A nanobody against a Hyalangium protein, swap by swap

The surface this nanobody covers is a largely hydrophobic patch of strands, bordered by a glycine-rich loop and a short helix bearing a tryptophan and an arginine. It belongs to an N,N-dimethylformamidase beta subunit family domain-containing protein from Hyalangium.

Target: MRFVSAPEPRAREASLQGDPSWRKGRPASPGELHVSSSTQAARPGEHISVEVSARESAVVRAEVFRLGVYGGSGAAKVWSSEPITVSAQARCARAACPARQSFSFEISRDWEPGLYLVKVTRLDGLRSFTSLVVKERPPEEPRS

Starting nanobody: EVQLVESGGGLVQAGGSLRLSCVASGISYNLDFMAWYRQPPGNERDWVATIIKGNTVYADSVKGRFTVSRDNAKNTLYLQMNSLEPEDTATYYCWDVLRDIWGQGTLVTVSS

Numbering runs sequentially along each chain, with no antibody scheme. Every structure and binding effect here is a model's prediction, plausible perhaps, but never measured. Each design is made from the best design so far and compared with it.

What does p.Leu98Ile do in the binder's CDR3? Result: the predicted effect is negative. Leu98 rests against the target's Phe129, whereas with isoleucine the model cannot place the nanobody reliably. Moving the branch closer to the backbone may spoil the fit against that ring. Leucine stays.

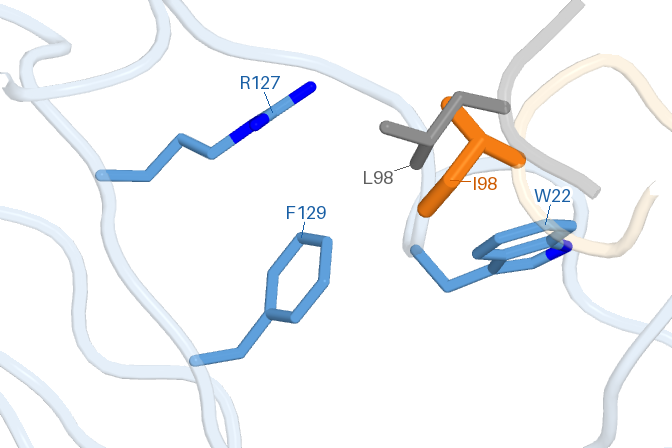
The swap p.Leu98Ile near Trp22, Arg127 and Phe129, with the old side chain gray, the new one orange and target residues blue. Throughout, dashed lines are the polar contacts of just the one model drawn; the text counts only contacts that most of the models share.

And the reverse exchange in CDR2, p.Ile52Leu? Result: predicted affinity is higher, and this becomes the best design so far. Either side chain only grazes the target's Ser131, so local contacts explain little. Elsewhere, the binder's Glu44 gains packing on the target's Ala11 and Arg12 and a hydrogen bond to the Arg12 backbone, while binder Asp60 no longer sits near the like-charged Glu136.

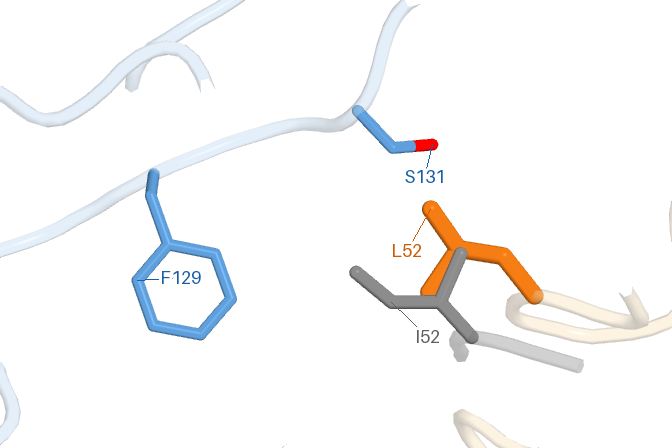
The swap p.Ile52Leu beside the target's Phe129 and Ser131.

What happens next door, with p.Lys53Gly? Result: the design is much less likely to bind, by the model, and is dropped. Lys53 has no consistent contact with the target, yet the variant has no dependable pose. Contacts do not explain this; glycine may make CDR2 too flexible.

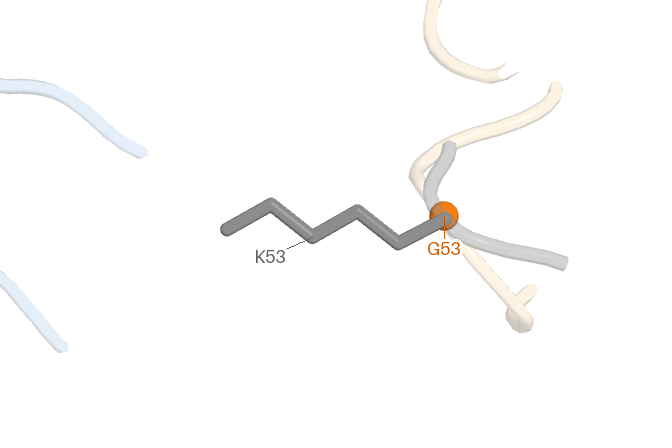
The p.Lys53Gly variant laid onto the earlier pose, with no target residue close enough to draw.

How does p.Leu52His/p.Trp95Asn fare, spanning CDR2 and CDR3? Result: the pair is expected to hurt badly and is discarded. Leu52 only brushes the target's Ser131, but Trp95 lies against Trp22, Leu67 and Gly74. The variant cannot be docked with confidence. Losing the broad indole ring is a plausible cause, though the histidine may contribute.

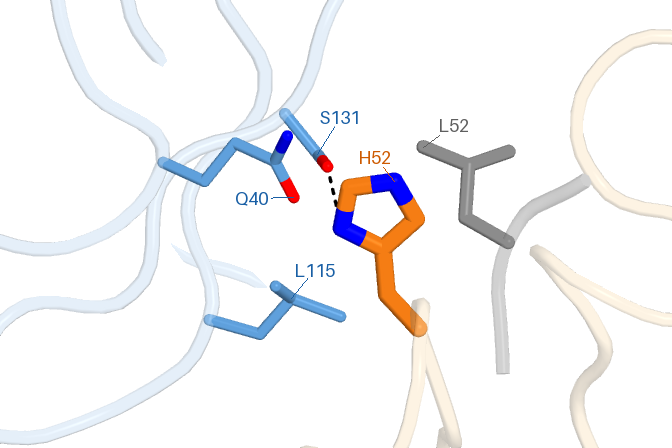
The swap p.Leu52His with the target's Gln40, Leu115 and Ser131.

Suppose CDR1 gives up a ring and CDR3 gains one, in p.Phe33Val/p.Val97Phe? Result: this is predicted to destabilize the complex greatly, so neither swap is kept. The binder's Phe33 sits on the target's Phe129, and Val97 on Trp22; afterwards no trustworthy pose emerges. A gap at one site or crowding at the other could be responsible.

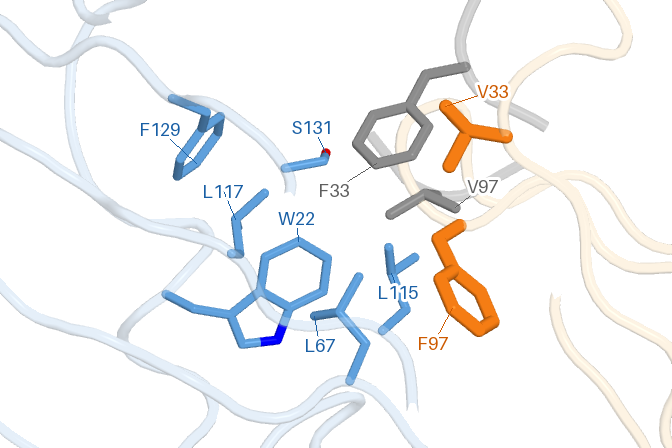
The swaps p.Phe33Val/p.Val97Phe among the target's Trp22, Leu67, Leu115, Leu117, Phe129 and Ser131.

What about p.Tyr29Ser/p.Val57Leu, in CDR1 and CDR2? Result: predicted affinity is much higher, and both swaps are carried forward. Binder position 29 makes no lasting target contact with either residue. The longer Leu57 keeps valine's contact with the target's Val133 and also reaches Gln40. That is the visible change, but the pair does not tell us which swap deserves the credit.

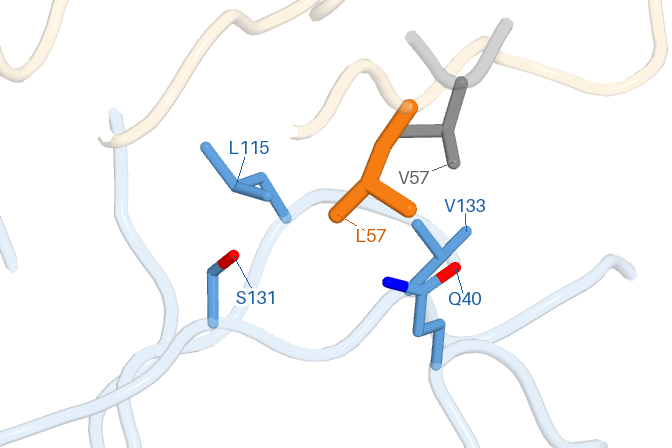
The swap p.Val57Leu with the target's Gln40, Leu115, Ser131 and Val133.

What follows from removing a CDR3 charge with p.Asp100Asn? Result: the predicted effect is strongly positive, giving a new best design so far. Asp100 forms a salt bridge with the target's Arg23. Asn100 gives that up but still lies against Arg23, adds contact with Trp22 and hydrogen-bonds to the Gly72 backbone. The binder's Leu98 also gains a backbone hydrogen bond to Arg23, and Trp95 reaches Gly68. An amide can donate hydrogen bonds where a carboxylate cannot, which probably suits this loop.

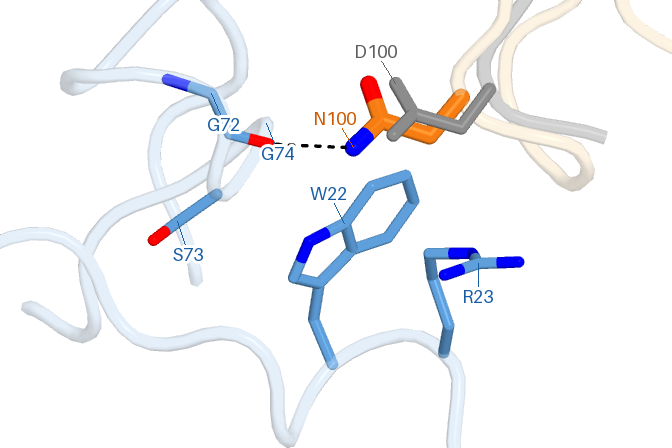
The swap p.Asp100Asn with the target's Trp22, Arg23, Gly72, Ser73 and Gly74.

Where does p.Phe33Tyr/p.Leu52Ala take us? Result: it is expected to hurt a great deal and is set aside. In the best design so far, Phe33 covers the target's Leu115, Leu117 and Phe129, and Leu52 now meets Phe129 too. Neither replacement holds a steady contact, the nanobody shifts, and its Glu44 lets go of Ala11 and Arg12. A hydroxyl on a greasy patch, a shortened neighbour, or both could explain it.

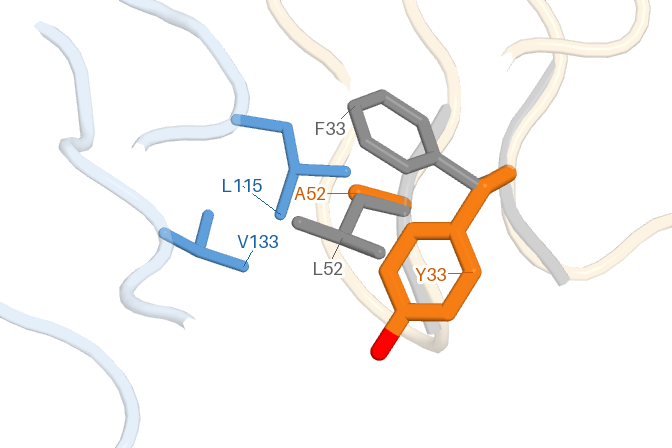
The swaps p.Phe33Tyr/p.Leu52Ala, with the old binder laid onto the new pose, near the target's Leu115 and Val133.

What do two aromatic rings in CDR2 bring, in p.Thr50Tyr/p.Leu57Phe? Result: predicted affinity is far lower, and the pair is rejected. Tyr50 adds the target's Leu67 to threonine's contact with Leu115, while Phe57 keeps Val133 and trades Gln40 for Leu115. The pose moves, however, and the binder's Glu44 again loses Ala11 and Arg12. New local packing seems to come at the expense of the overall fit.

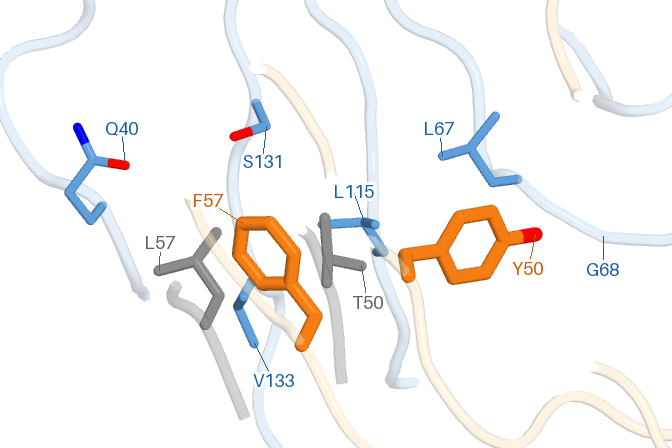
The swaps p.Thr50Tyr/p.Leu57Phe among the target's Gln40, Leu67, Gly68, Leu115, Ser131 and Val133.

Back in CDR3, what does p.Leu98Val do? Result: the model makes binding much less likely, so leucine remains. Val98 loses both the packing on the target's Phe129 and the backbone hydrogen bond to Arg23, merely skimming Arg23 and Arg127. The binder's Leu52 also leaves Phe129. Since isoleucine fares poorly too, this site appears to prefer leucine's reach and its branch farther from the backbone.

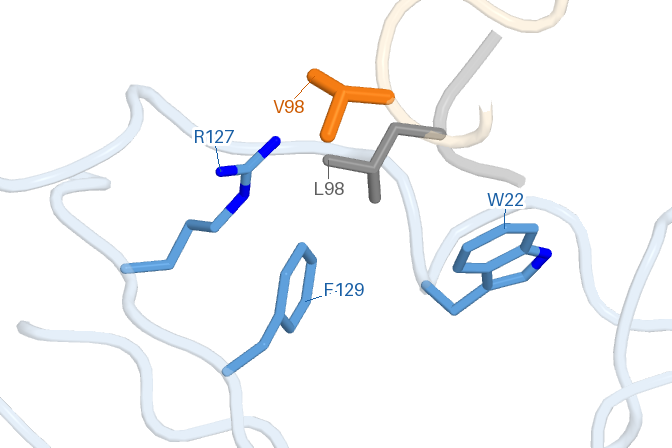
The swap p.Leu98Val near the target's Trp22, Arg127 and Phe129.

How does a charge in CDR2 play out, with p.Leu52Lys? Result: predicted affinity is about the same, and Leu52 is retained. Lysine lies against the target's Phe129 as leucine does, presumably through the hydrocarbon part of its side chain. The binder's Asn43 picks up Pro9, while Trp95 loses Gly68.

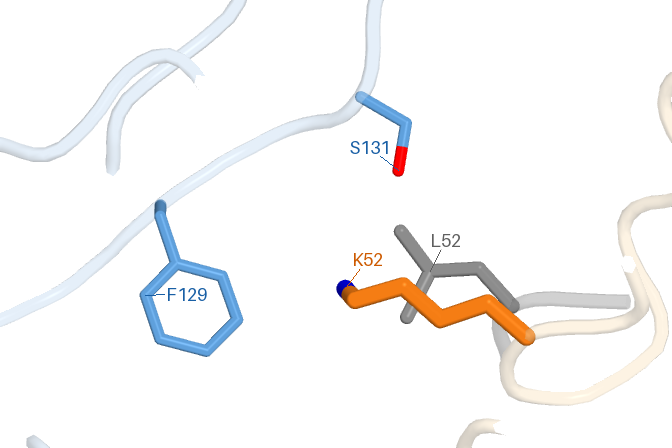
The swap p.Leu52Lys beside the target's Phe129 and Ser131.

What should we expect of p.Phe33Ala/p.Leu57Asn? Result: the pair is predicted to destabilize the complex and is not adopted. Ala33 keeps none of the ring's contacts with the target's Leu115, Leu117 and Phe129. Asn57 holds Val133 but not Gln40. The uncovered hydrophobic patch is a likely cost, though the two swaps cannot be separated.

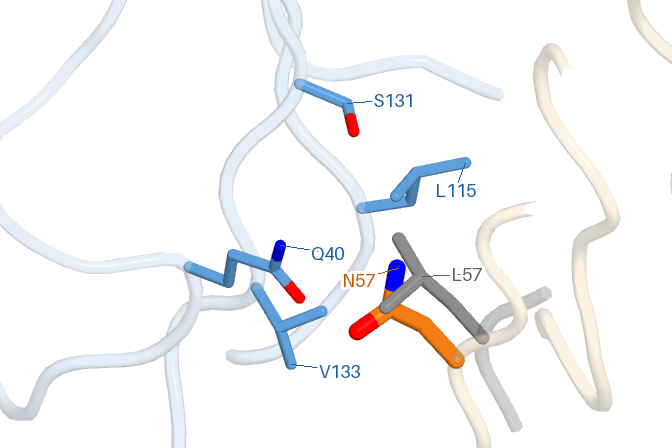
The swap p.Leu57Asn with the target's Gln40, Leu115, Ser131 and Val133.

And p.Leu57Ala by itself? Result: the predicted effect is neutral, so Leu57 stays. Alanine loses the target's Gln40 and scarcely reaches Val133, while the binder's Asn43 gains contact with Pro9 and a hydrogen bond to the Arg10 backbone. Either these compensate or leucine's packing matters little, which cautions against crediting Leu57 alone for the earlier gain.

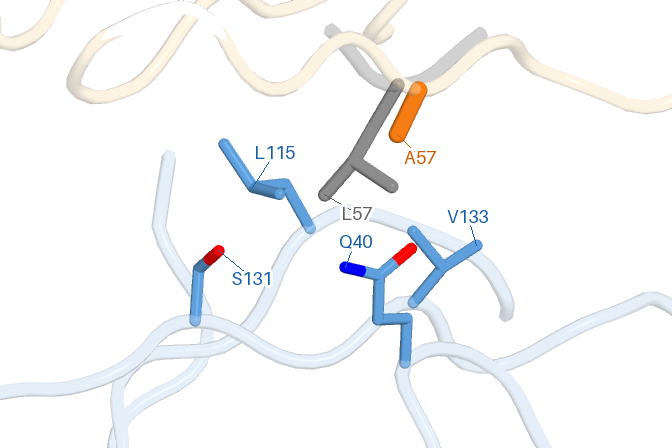
The swap p.Leu57Ala with the target's Gln40, Leu115, Ser131 and Val133.

What comes of exchanging positive residues in CDR3, with p.Arg99Lys? Result: binding is about equally likely, by the model, and Arg99 is kept. Both side chains make only glancing contact with the target's Arg23, so little seems to depend on the choice. The binder's Trp95 loses Gly68 without evident cost.

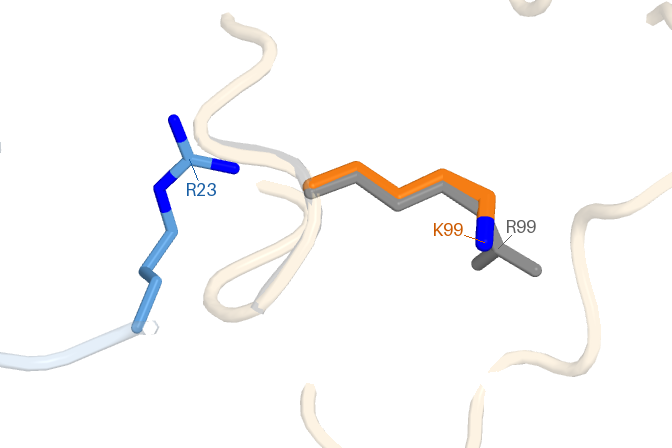
The swap p.Arg99Lys beside the target's Arg23.

What does a single ring in CDR2 do, in p.Thr50Phe? Result: it is expected neither to help nor to hurt, and threonine remains. Phe50 keeps the target's Leu115 and adds Leu67 and Ser131, while the binder's Val97 also reaches Leu67. In exchange, binder Tyr37 loses Gly68, Leu57 loses Val133 and Asp60 loses Lys135. The gains and losses appear to cancel.

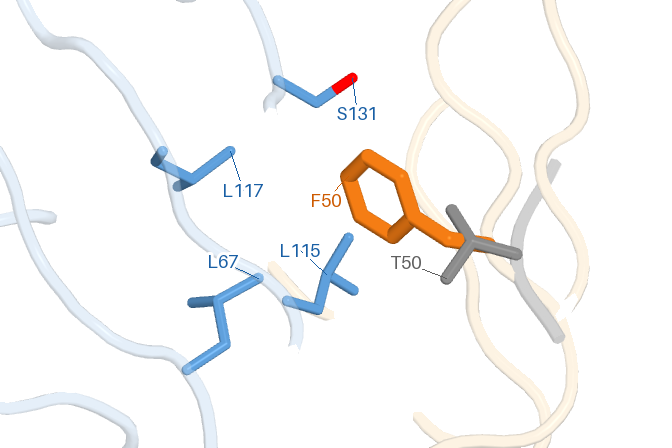
The swap p.Thr50Phe among the target's Leu67, Leu115, Leu117 and Ser131.

How about p.Leu57Phe/p.Val97Ser? Result: the predicted effect is strongly negative, and both swaps are abandoned. Leu57 meets the target's Gln40 and Val133, and Val97 meets Trp22, but the variant finds no convincing pose. Serine offers a tryptophan little hydrophobic surface; then again, Phe57 also appears in an earlier unfavorable pair, so either could be at fault.

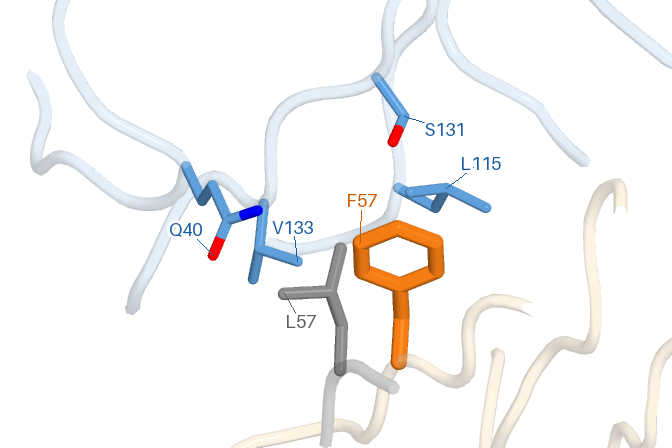
The swap p.Leu57Phe with the target's Gln40, Leu115, Ser131 and Val133.

Taking that CDR3 position alone, what does p.Val97Tyr do? Result: it is predicted to destabilize the complex severely, so valine stays. Tyr97 keeps the target's Trp22 and adds Leu67 and a backbone hydrogen bond to Arg23. But the nanobody shifts: despite other new contacts, its Tyr37 loses Gly68, and Glu44 loses Ala11 and the Arg12 hydrogen bond. The ring is probably too bulky for the original pose.

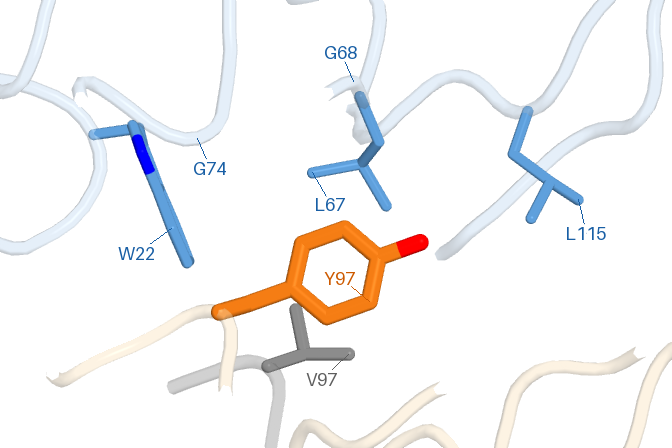
The swap p.Val97Tyr among the target's Trp22, Leu67, Gly68, Gly74 and Leu115.

What happens with p.Asn55Tyr/p.Asn100Asp, in CDR2 and CDR3? Result: predicted affinity falls sharply, and the pair is left behind. Asn55 has no stable contact, and Tyr55 only brushes the target's Gln40. Asp100 restores the salt bridge with Arg23 but loses Trp22 and the Gly72 hydrogen bond, and the binder's Leu98 loses its bond to Arg23. This mirrors the earlier single swap and points to aspartate, though Tyr55 may add to the cost.

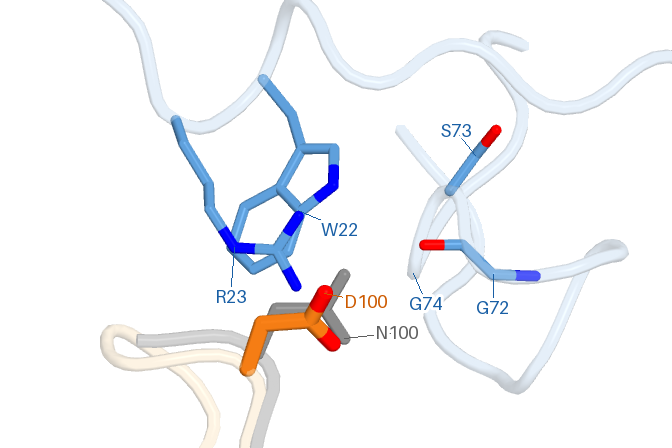
The swap p.Asn100Asp with the target's Trp22, Arg23, Gly72, Ser73 and Gly74.

The best design overall carries p.Tyr29Ser/p.Ile52Leu/p.Val57Leu/p.Asp100Asn. Its predicted affinity is far higher than that of the starting nanobody, and the model is confident of its interface.

Final nanobody: EVQLVESGGGLVQAGGSLRLSCVASGISSNLDFMAWYRQPPGNERDWVATILKGNTLYADSVKGRFTVSRDNAKNTLYLQMNSLEPEDTATYYCWDVLRNIWGQGTLVTVSS

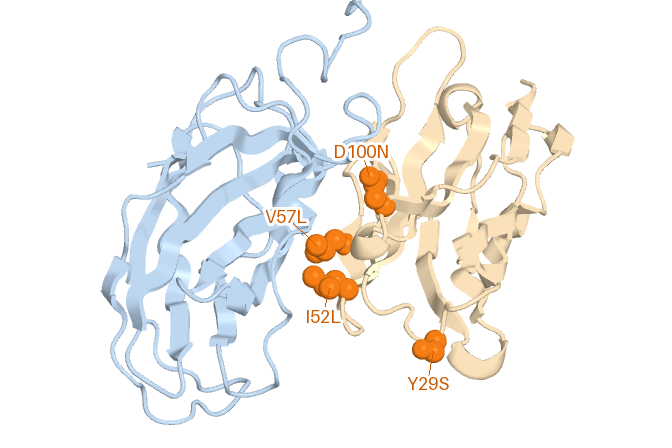
The final complex, with the target pale blue, the binder pale orange and side chains that differ from the start as orange spheres.

What, then, does this target want? The predictions favor a hydrophobic core with a polar edge. The clearest preferences lie in the binder's CDR3: leucine at 98 against the target's Phe129, compact valine at 97 against Trp22, and neutral asparagine at 100 to hydrogen-bond with the Gly72 backbone. Binder Phe33, over Leu115, Leu117 and Phe129, and Trp95, over Trp22 and the glycine-rich loop, also look worth keeping, although they are changed only in pairs.

The framework completes the modelled interface. Its Trp47 covers the target's Gly114, Leu115 and Val133; Tyr37, Arg45 and Trp102 meet Gly68 or Val69; and Glu44 and Asp46 engage Arg12. There is more freedom at binder position 50 (threonine or phenylalanine), 52 (leucine or lysine), 57 (leucine or alanine) and 99 (arginine or lysine).

The predictions argue against isoleucine or valine at 98, a large ring at 97, glycine at 53, and aspartate at 100 despite its salt bridge. They also counsel caution with any added bulk that wins local contacts while shifting the whole nanobody.